This site poses a problem of mixed chemistry: acidic and basic side chains lie close together around exposed nonpolar groups, so a binder must cover the greasy surface while accommodating charges of both signs. The target is a GAF domain-containing protein from an unclassified Variovorax, and the binder is a nanobody, numbered sequentially along its chain. The structures are modelled, and every effect on binding comes from calculation rather than experiment.

Target sequence: MKRGSEMPAFDHVEWSERIAAVTAEAYGVDGISAIERSIGGLLRIVREQIDLEVVFVGEFAFGRRIFRHVAARDDDAIIEVGQSHEIDKTICQRIVDGRMPNVMESVARVRMQYGLPPEYGVLGAHIGVPVRFADGGLYGVLCGFSLEARDHLGDRDVKRMEMAANAAARLIAQARGLDVDQAAEALN

Starting nanobody: QVQLQESGGGLVQAGGSLRLSCAASGSTFIRFEVGWYRQAPGKEREFVAGIDPRDRTIYADSVKGRFTISRDNAKNTVYLQMNSLKPEDTAVYYCAVKPGGPTGGTYSDHTMRFYWGQGTQVTVSS

Here is the predicted structure of the unmutated complex.
Amino acid sequence: MKRGSEMPAFDHVEWSERIAAVTAEAYGVDGISAIERSIGGLLRIVREQIDLEVVFVGEFAFGRRIFRHVAARDDDAIIEVGQSHEIDKTICQRIVDGRMPNVMESVARVRMQYGLPPEYGVLGAHIGVPVRFADGGLYGVLCGFSLEARDHLGDRDVKRMEMAANAAARLIAQARGLDVDQAAEALN
Amino acid sequence: QVQLQESGGGLVQAGGSLRLSCAASGSTFIRFEVGWYRQAPGKEREFVAGIDPRDRTIYADSVKGRFTISRDNAKNTVYLQMNSLKPEDTAVYYCAVKPGGPTGGTYSDHTMRFYWGQGTQVTVSS
């Protein structure tokens, strides 16, 4: 049996197929609800694959990081949809601007090093990647965390997260297009 | 170009209420994310409340439970209902349109565009 220090090659095709399967509903339907369910499904497979307690999509808007989608192991998430925090106080911004690495085994152990607010003193493992639209525009972040420290995350998990973030960005862009179309119809 | 005009500010006693309005001049607004911000003398401008095209709202912690943002698309107007006002709410209040769209540039030839109103003064006396 191979040991953990010798990782098998990352199967991009298998992961891509899992993403496609859980997001398939959105591609055949013009409804915001189907898109939202597809993002929910996407976050669930990400959470299962990286084996963390919580995975979320955060939007950067109004100078804040807003939790827009959350998948949690036991519906006992520490965070809630609609909750927001100032961008400059978040791990999320530090990852996006390169001040922190994508993966941290324990945020609590490095909190002071990175100048994070005291409330991060209870946070263990964290992984995050930007969510960018096809034109390069920044929407926000796709992140996962647990209260316990974890040492199993690495570059392959970052790649899986990046692929999922690209899928999330496409779905979010689709939803925004539907919002504009529906607003125009309502004004007629 | 498009202008945003705030109104509804004034002097009010602590515990009182005001309703701010933000109206657009020009043709139909495409549904944007609209935010209220405030700036007290000597302080940085801070976020107060926001509303997105699906009428999802967010609030700064300092105003949750006291302020309510809403939109009337027929009047092309966004409101900020401010209840239980405190002296620390004293500031110039601005409405603004969040820059960007689904692809980062649907509003103009530029990648980003900010539209700010002129501001309306709110003064809360003790």
């Amino acid at each position: 049996m191979k040991r953990g220090s010798e990782m098998p090659a990352f199967d991009h095709v298998e992961w891509s197929e899992r993403i496609a399967a859980v997001t398939a509903e959105a591609y055949g339907v013009d409804g915001i609800s189907a898109i939202e369910r597809s993002i929910g499904g996407l976050l669930r497979i990400v959470r299962e694959q990286i084996d963390l307690e919580v995975v979320f999509v955060g939007e950067f808007a109004f100078g804040r990081r807003i939790f827009r989608h959350v998948a949690a192991r036991d519906d006992d998430a520490i965070i809630e949809v609609g909750q927001s925090h100032e961008i400059d106080k978040t791990i999320c911004q530090r990852i996006v601007d390169g001040r922190m690495p994508n993966v941290m085994e324990s945020v609590a152990r490095v909190r002071m090093q990175y100048g994070l607010p005291p409330e991060y003193g209870v946070l263990g493992a964290h992984i995050g990647v930007p969510v960018r639209f096809a034109d390069g525009g920044l929407y926000g972040v796709l992140c996962g965390f647990s209260l316990e420290a974890r040492d199993h995350l690495g570059d392959r998990d970052v790649k899986r997260m990046e692929m999922a973030a690209n899928a999330a960005a496409r779905l979010i862009a689709q939803a925004r297009g539907l919002d504009v179309d529906q607003a125009a119809e309502a004004l007629n | 170009q498009v202008q945003l005009q705030e109104s509804g500010g004034g002097l009010v006693q602590a515990g009182g209420s005001l309703r701010l309005s933000c109206a657009a001049s020009g043709s139909t607004f495409i549904r944007f994310e609209v935010g209220w911000y405030r700036q007290a003398p000597g302080k940085e401008r801070e976020f107060v409340a926001g509303i997105d095209p699906r009428d999802r709202t967010i609030y700064a912690d300092s105003v949750k439970g006291r302020f309510t943002i809403s939109r009337d698309n027929a009047k092309n107007t966004v409101y900020l209902q401010m209840n239980s006002l405190k002296p620390e709410d004293t500031a110039v209040y601005y409405c603004a349109v969040k820059p960007g769209g689904p692809t980062g540039g649907t509003y103009s030839d530029h990648t980003m565009r900010f539209y700010w109103g002129q501001g309306t003064q709110v003064t809360v006396s003790s």

At the start, the binder's Phe47 rests on target Phe62 and Arg64, and its Ile58 on target Ile66. Binder Asp52 forms a salt bridge with target Arg68, as binder Arg54 does with target Glu36 and Asp179. This design is the current lead until another surpasses it.

The first design combines Tyr59→Leu in CDR2 and Gly105→Lys in CDR3, where the original residues graze target Ser84 and Asp135, respectively. Predicted binding is essentially unchanged, and neither change is kept. Leu59 remains marginal, while Lys105 lies against Asp135 without forming a salt bridge.

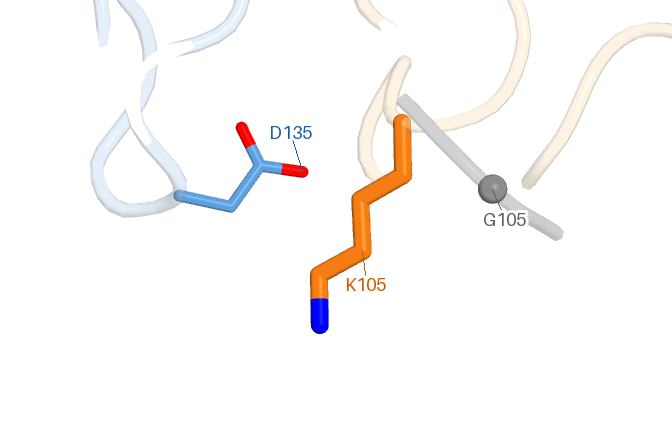
Gly105→Lys beside target Asp135, with the old side chain in gray, the new one in orange and target residues in blue. Dashes in these pictures mark polar contacts in a single prediction; the description keeps to bonds found in a majority of the models.

Arg31→Tyr in CDR1 is paired with Gly104→Leu in CDR3. The arginine brushes target Ala183, and the glycine target Asp135. Predicted binding is much weaker, and the pair is dropped. No reliable pose emerges, and such faint original contacts do not explain the loss.

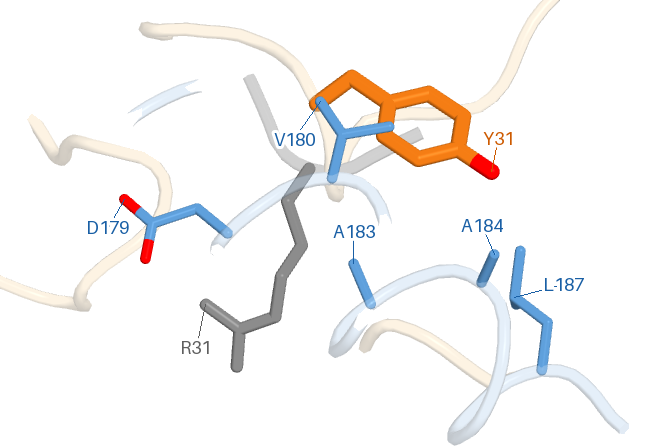
Arg31→Tyr near target Asp179, Val180 and Ala183.

Gly100→Pro and Pro102→Tyr both alter CDR3, where the glycine has no stable target contact and the proline leans on target Arg176. The pair is predicted to improve binding and becomes the current lead. Neither new residue holds a steady contact, but the pose shifts: binder Tyr107 now packs against target Ile87 and Gln93, and binder His110 against Ile87. The benefit may come indirectly, from a reshaped loop.

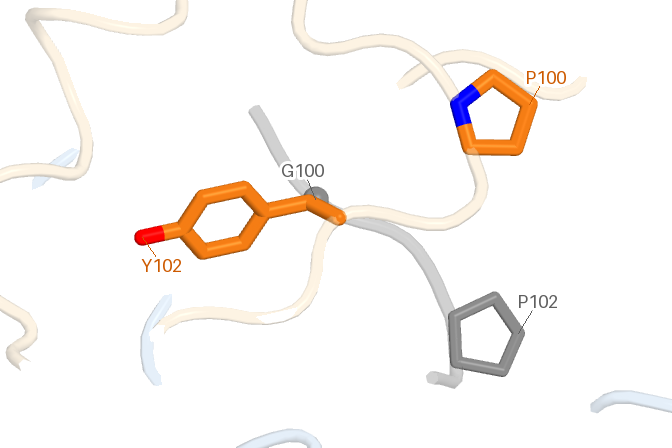
Gly100→Pro and Pro102→Tyr, with the earlier binder superimposed on the new pose and no target residue near enough to draw.

Gly50→Asp replaces a CDR2 residue that skims target Phe62, and Gly104→Arg one that now lacks lasting contact. This design is predicted to impair binding severely and is set aside. The model cannot place it with confidence. An aspartate may be costly beside the aromatic ring, or CDR3 may need a flexible glycine at 104, where leucine also accompanied a large loss.

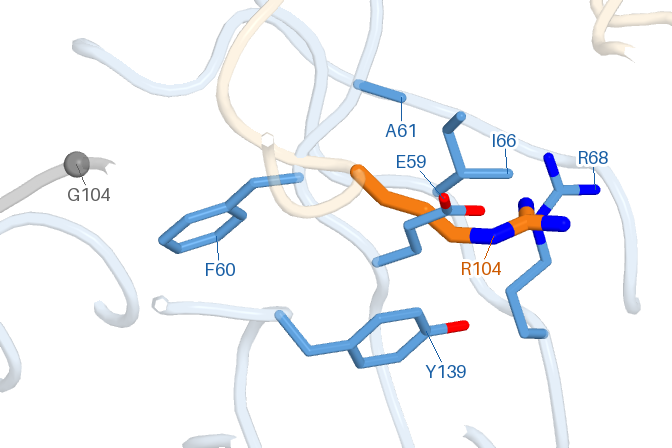
Gly104→Arg, overlaid on the earlier pose, near target Glu59, Phe60, Ile66 and Arg68.

The next design carries Glu33→Ala in CDR1 and Ile58→Val in CDR2. The glutamate touches target Phe62 and sits near the like-charged target Glu59; the isoleucine covers target Phe62, Arg64 and Ile66. The changes are predicted to be tolerated, without gain, so the current lead stands. Ala33 keeps Phe62, and Val58 keeps Phe62 and Ile66. In a shifted pose, binder Ile30 reaches target Ala183, but binder Tyr107 leaves target Phe60, Ile87 and Gln93. Lost packing may offset the relief from repulsion.

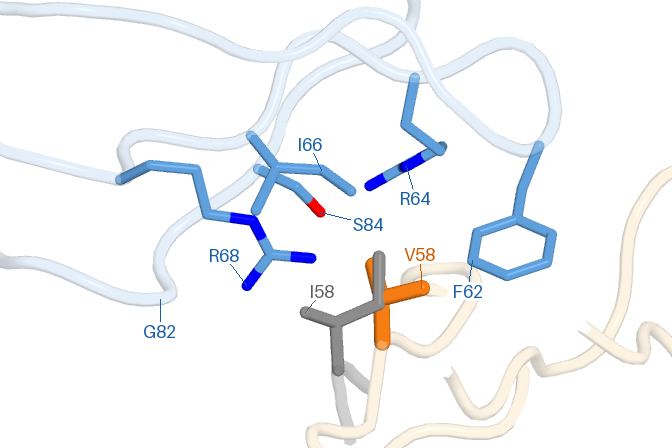
Ile58→Val beside target Phe62, Arg64 and Ile66.

Arg56→Glu reverses a CDR2 charge that lies against target Arg68, while Phe114→Leu shrinks a CDR3 side chain resting on target Phe62. Together they are predicted to be highly damaging, and both are discarded. No dependable pose results. Although glutamate should complement Arg68, the loss of arginine packing or of the aromatic ring may matter more.

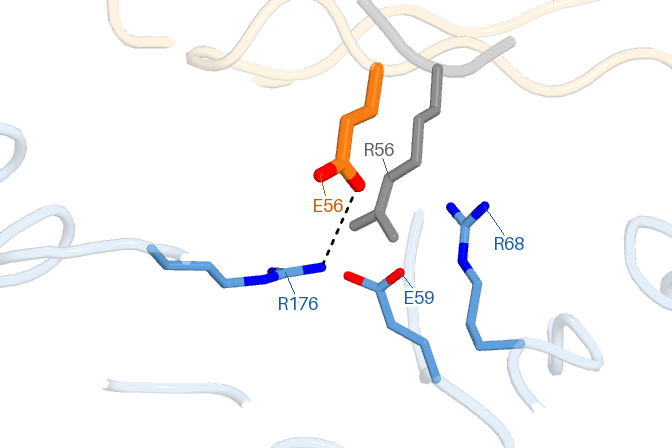
Arg56→Glu near target Glu59, Arg68 and Arg176.

In CDR2, Arg54→Pro accompanies Ile58→Leu. The arginine bridges to target Glu36 and packs on target Asp179, and the isoleucine spans target Phe62, Arg64 and Ile66. Predicted binding is far weaker, leaving the current lead in place. The pose is uncertain. Proline removes the salt bridge and constrains the backbone, though leucine's different branching could also contribute.

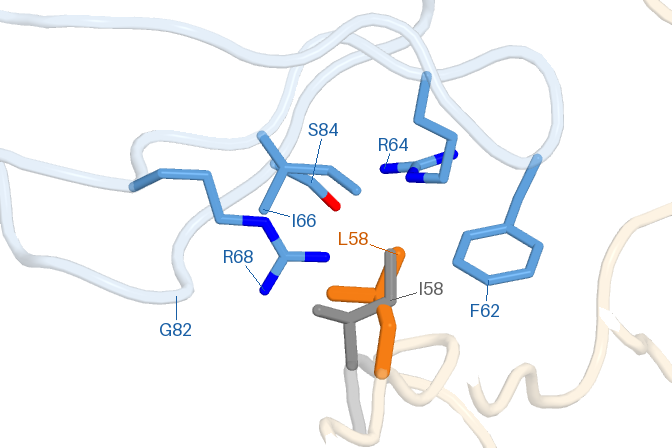
Ile58→Leu among target Phe62, Arg64 and Ile66.

Ile58→Ala trims that same side chain, and Tyr107→His replaces a ring that contacts target Phe60, Ile87 and Gln93 and hydrogen-bonds to Gln93. The combination is predicted to impair binding greatly and is not retained. It yields no convincing pose, plausibly because two packing side chains shrink at once.

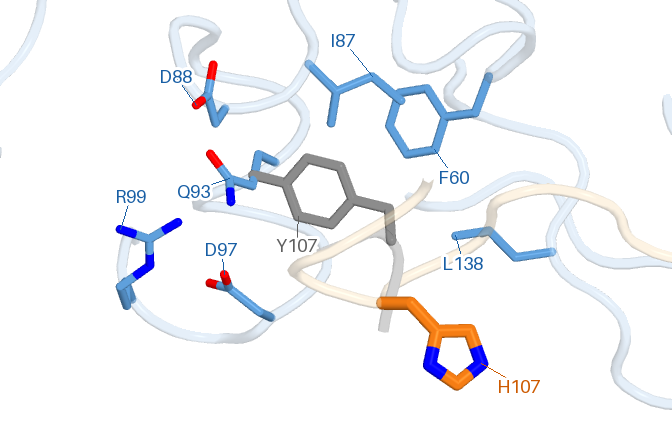
Tyr107→His, overlaid on the earlier pose, near target Phe60, Ile87 and Gln93.

Ile30→Leu alters a CDR1 contact with target Leu187, and Asp52→Phe replaces an acid that pairs with target Arg68 while lying near target Glu59. Predicted binding is much weaker, and neither is adopted. Leu30 keeps its contact, and Phe52 packs against target Glu59, Ala61, Phe62 and Ile66. However, the bridge to Arg68 is gone, binder Arg54 loses its bridge to target Glu36, and binder Arg56 leaves Arg68. The added nonpolar contact apparently cannot replace this charged network.

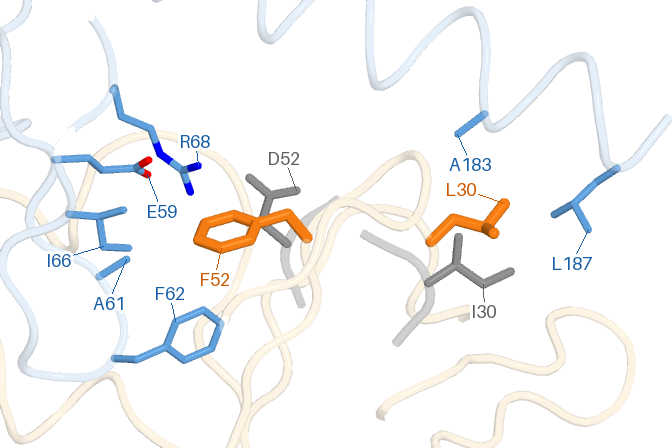
Asp52→Phe and Ile30→Leu, with target Glu59, Phe62, Ile66, Arg68 and Leu187.

Arg54→Ile and Tyr107→Trp revisit the arginine paired with target Glu36 and the tyrosine hydrogen-bonded to target Gln93. The design is predicted to be very damaging and is rejected. Ile54 still touches target Asp179, and Trp107 target Ile87 and Gln93, but both polar links disappear, as does the contact with target Phe60. Binder Ile58 gains target Ser84, while binder His110 loses Ile87. As with proline at 54, the missing salt bridge is a likely contributor.

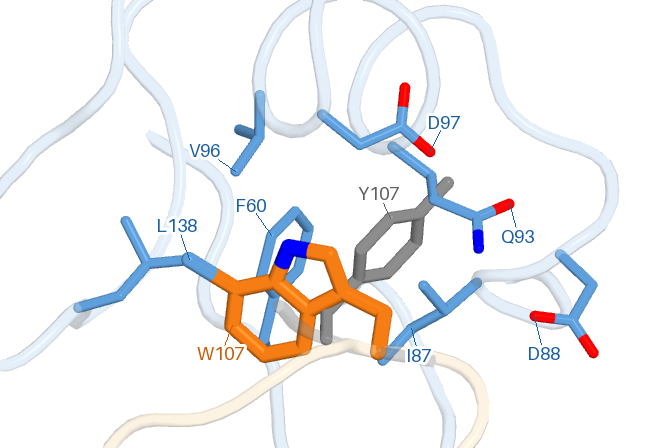
Tyr107→Trp beside target Phe60, Ile87 and Gln93.

Glu33→Tyr replaces the acid next to target Glu59 and Phe62, and Asp109→Tyr a CDR3 residue with no stable contact. Predicted binding is stronger, and this becomes the current lead. Tyr33 hydrogen-bonds to target Glu59 and Arg176 and packs on target Ala61 and Phe62, whereas Tyr109 makes no steady contact. Binder Ile30 and Pro53 gain target Ala186 and Asp179, respectively, as binder Tyr107 and His110 release their packing around target Ile87. Since the design with Ala33 brought no gain, tyrosine's ring and hydroxyl may add something beyond removing the charge, although Tyr109 could share the credit.

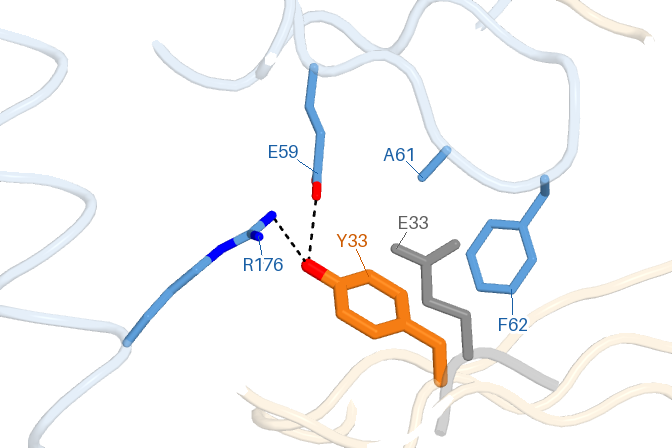
Glu33→Tyr among target Glu59, Ala61, Phe62 and Arg176.

Gly101→Arg and Phe114→Tyr follow in CDR3. The glycine brushes target Arg176 and Val180, and the phenylalanine has no persistent contact in this pose. The pair is predicted to be advantageous and is carried forward as the current lead. Arg101 finds no steady partner, but Tyr114 hydrogen-bonds to the backbone of target Phe62. The pose shifts, and CDR1 gives up contacts with target Ala183, Ala186 and Leu187. Its Arg31 instead packs on target Val180 and binds target Asp179 through a salt bridge and a backbone hydrogen bond. These polar links probably outweigh the lost packing.

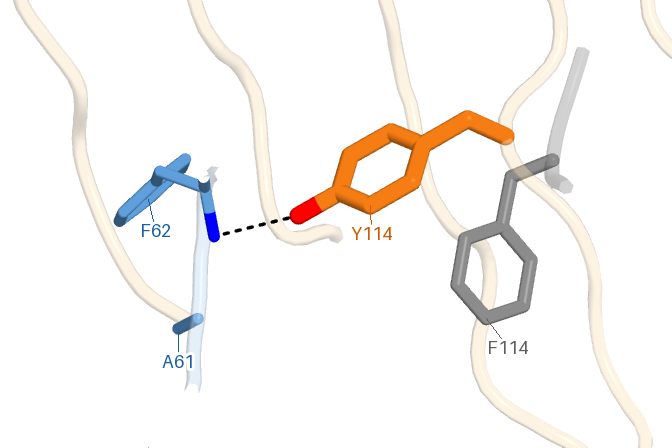
Phe114→Tyr beside target Ala61 and Phe62.

Val34→Leu in CDR1 and Gly50→Pro enlarge two residues that only just reach target Phe62. They are predicted to impair binding sharply and are dropped. No trustworthy pose is found. With the earlier Asp50 design, this suggests little room at position 50, though neither design isolates it.

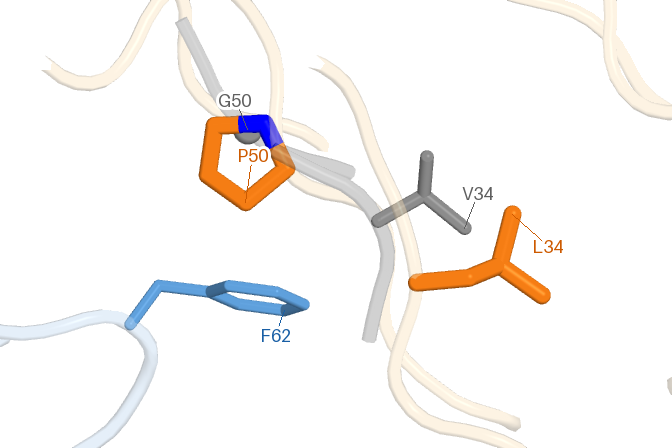
Gly50→Pro and Val34→Leu near target Phe62.

Arg31→Gln neutralizes the residue bound to target Asp179, while His110→Tyr enlarges a ring lying on target Asp135 and Gly137. Predicted binding is weaker, so the current lead remains. Gln31 merely packs on target Asp179 and Val180, and binder Tyr107 loses its own hydrogen bond and packing with Asp179. Tyr110 adds a hydrogen bond to the Asp135 backbone, and binder Tyr33 one to target Arg176, but these seem insufficient to offset the lost bonds to Asp179.

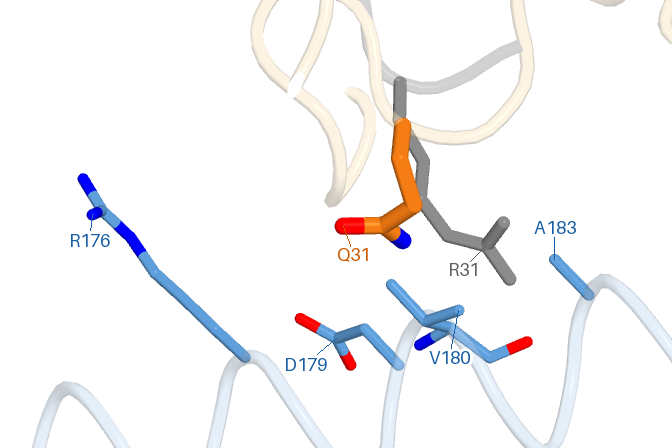
Arg31→Gln near target Arg176, Asp179 and Val180.

Tyr33→Phe removes the hydroxyl bonded to target Glu59 from a ring that also touches target Ala61 and Phe62, and Gly35→Ser adds a side chain at the edge of Phe62. Predicted binding is far weaker, and the pair is not kept. The pose becomes unreliable, possibly through the lost hydrogen bond, crowding by serine, or both.

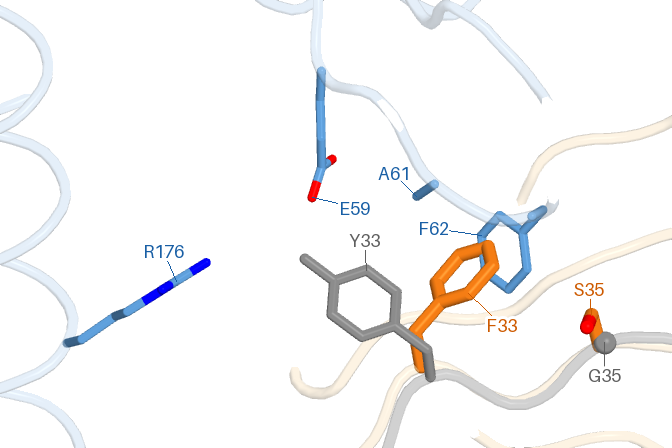
Tyr33→Phe and Gly35→Ser, overlaid on the earlier pose, with target Glu59, Ala61, Phe62 and Arg176.

The best design overall carries Glu33→Tyr, Gly100→Pro, Gly101→Arg, Pro102→Tyr, Asp109→Tyr and Phe114→Tyr. Its predicted binding is much stronger than that of the starting nanobody, and its interface is modelled with confidence.

Final nanobody: QVQLQESGGGLVQAGGSLRLSCAASGSTFIRFYVGWYRQAPGKEREFVAGIDPRDRTIYADSVKGRFTISRDNAKNTVYLQMNSLKPEDTAVYYCAVKPPRYTGGTYSYHTMRYYWGQGTQVTVSS

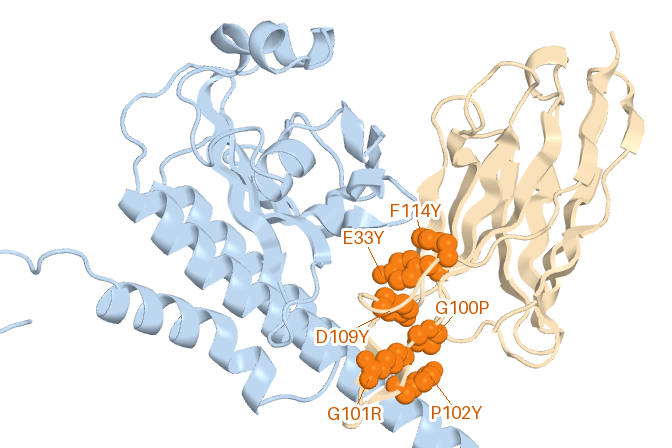
The final complex, with the target in pale blue, the binder in pale orange and side chains that differ from the start as orange spheres.

For this target, the predictions favor aromatic residues around its Phe62: binder Phe47 for packing, Tyr37 and Tyr114 for backbone hydrogen bonds, and Tyr33 to reach target Glu59 as well. They favor complementary charges nearby, with binder Arg31, Arg54 and Asp52 facing target Asp179, Glu36 and Arg68, respectively. Binder position 58 suits a β-branched residue against target Ile66. In CDR3, Tyr107 and Tyr109 cover target Arg176, Tyr107 also bonds to Asp179, and His110 lies on target Asp135 and Gly137, while positions 100–102 appear to act indirectly. Because all changes came in pairs, individual roles remain inferences, but the predictions argue against trading salt bridges for nonpolar bulk, removing the hydroxyl of binder Tyr33, or replacing the binder's glycines at 35, 50 and 104.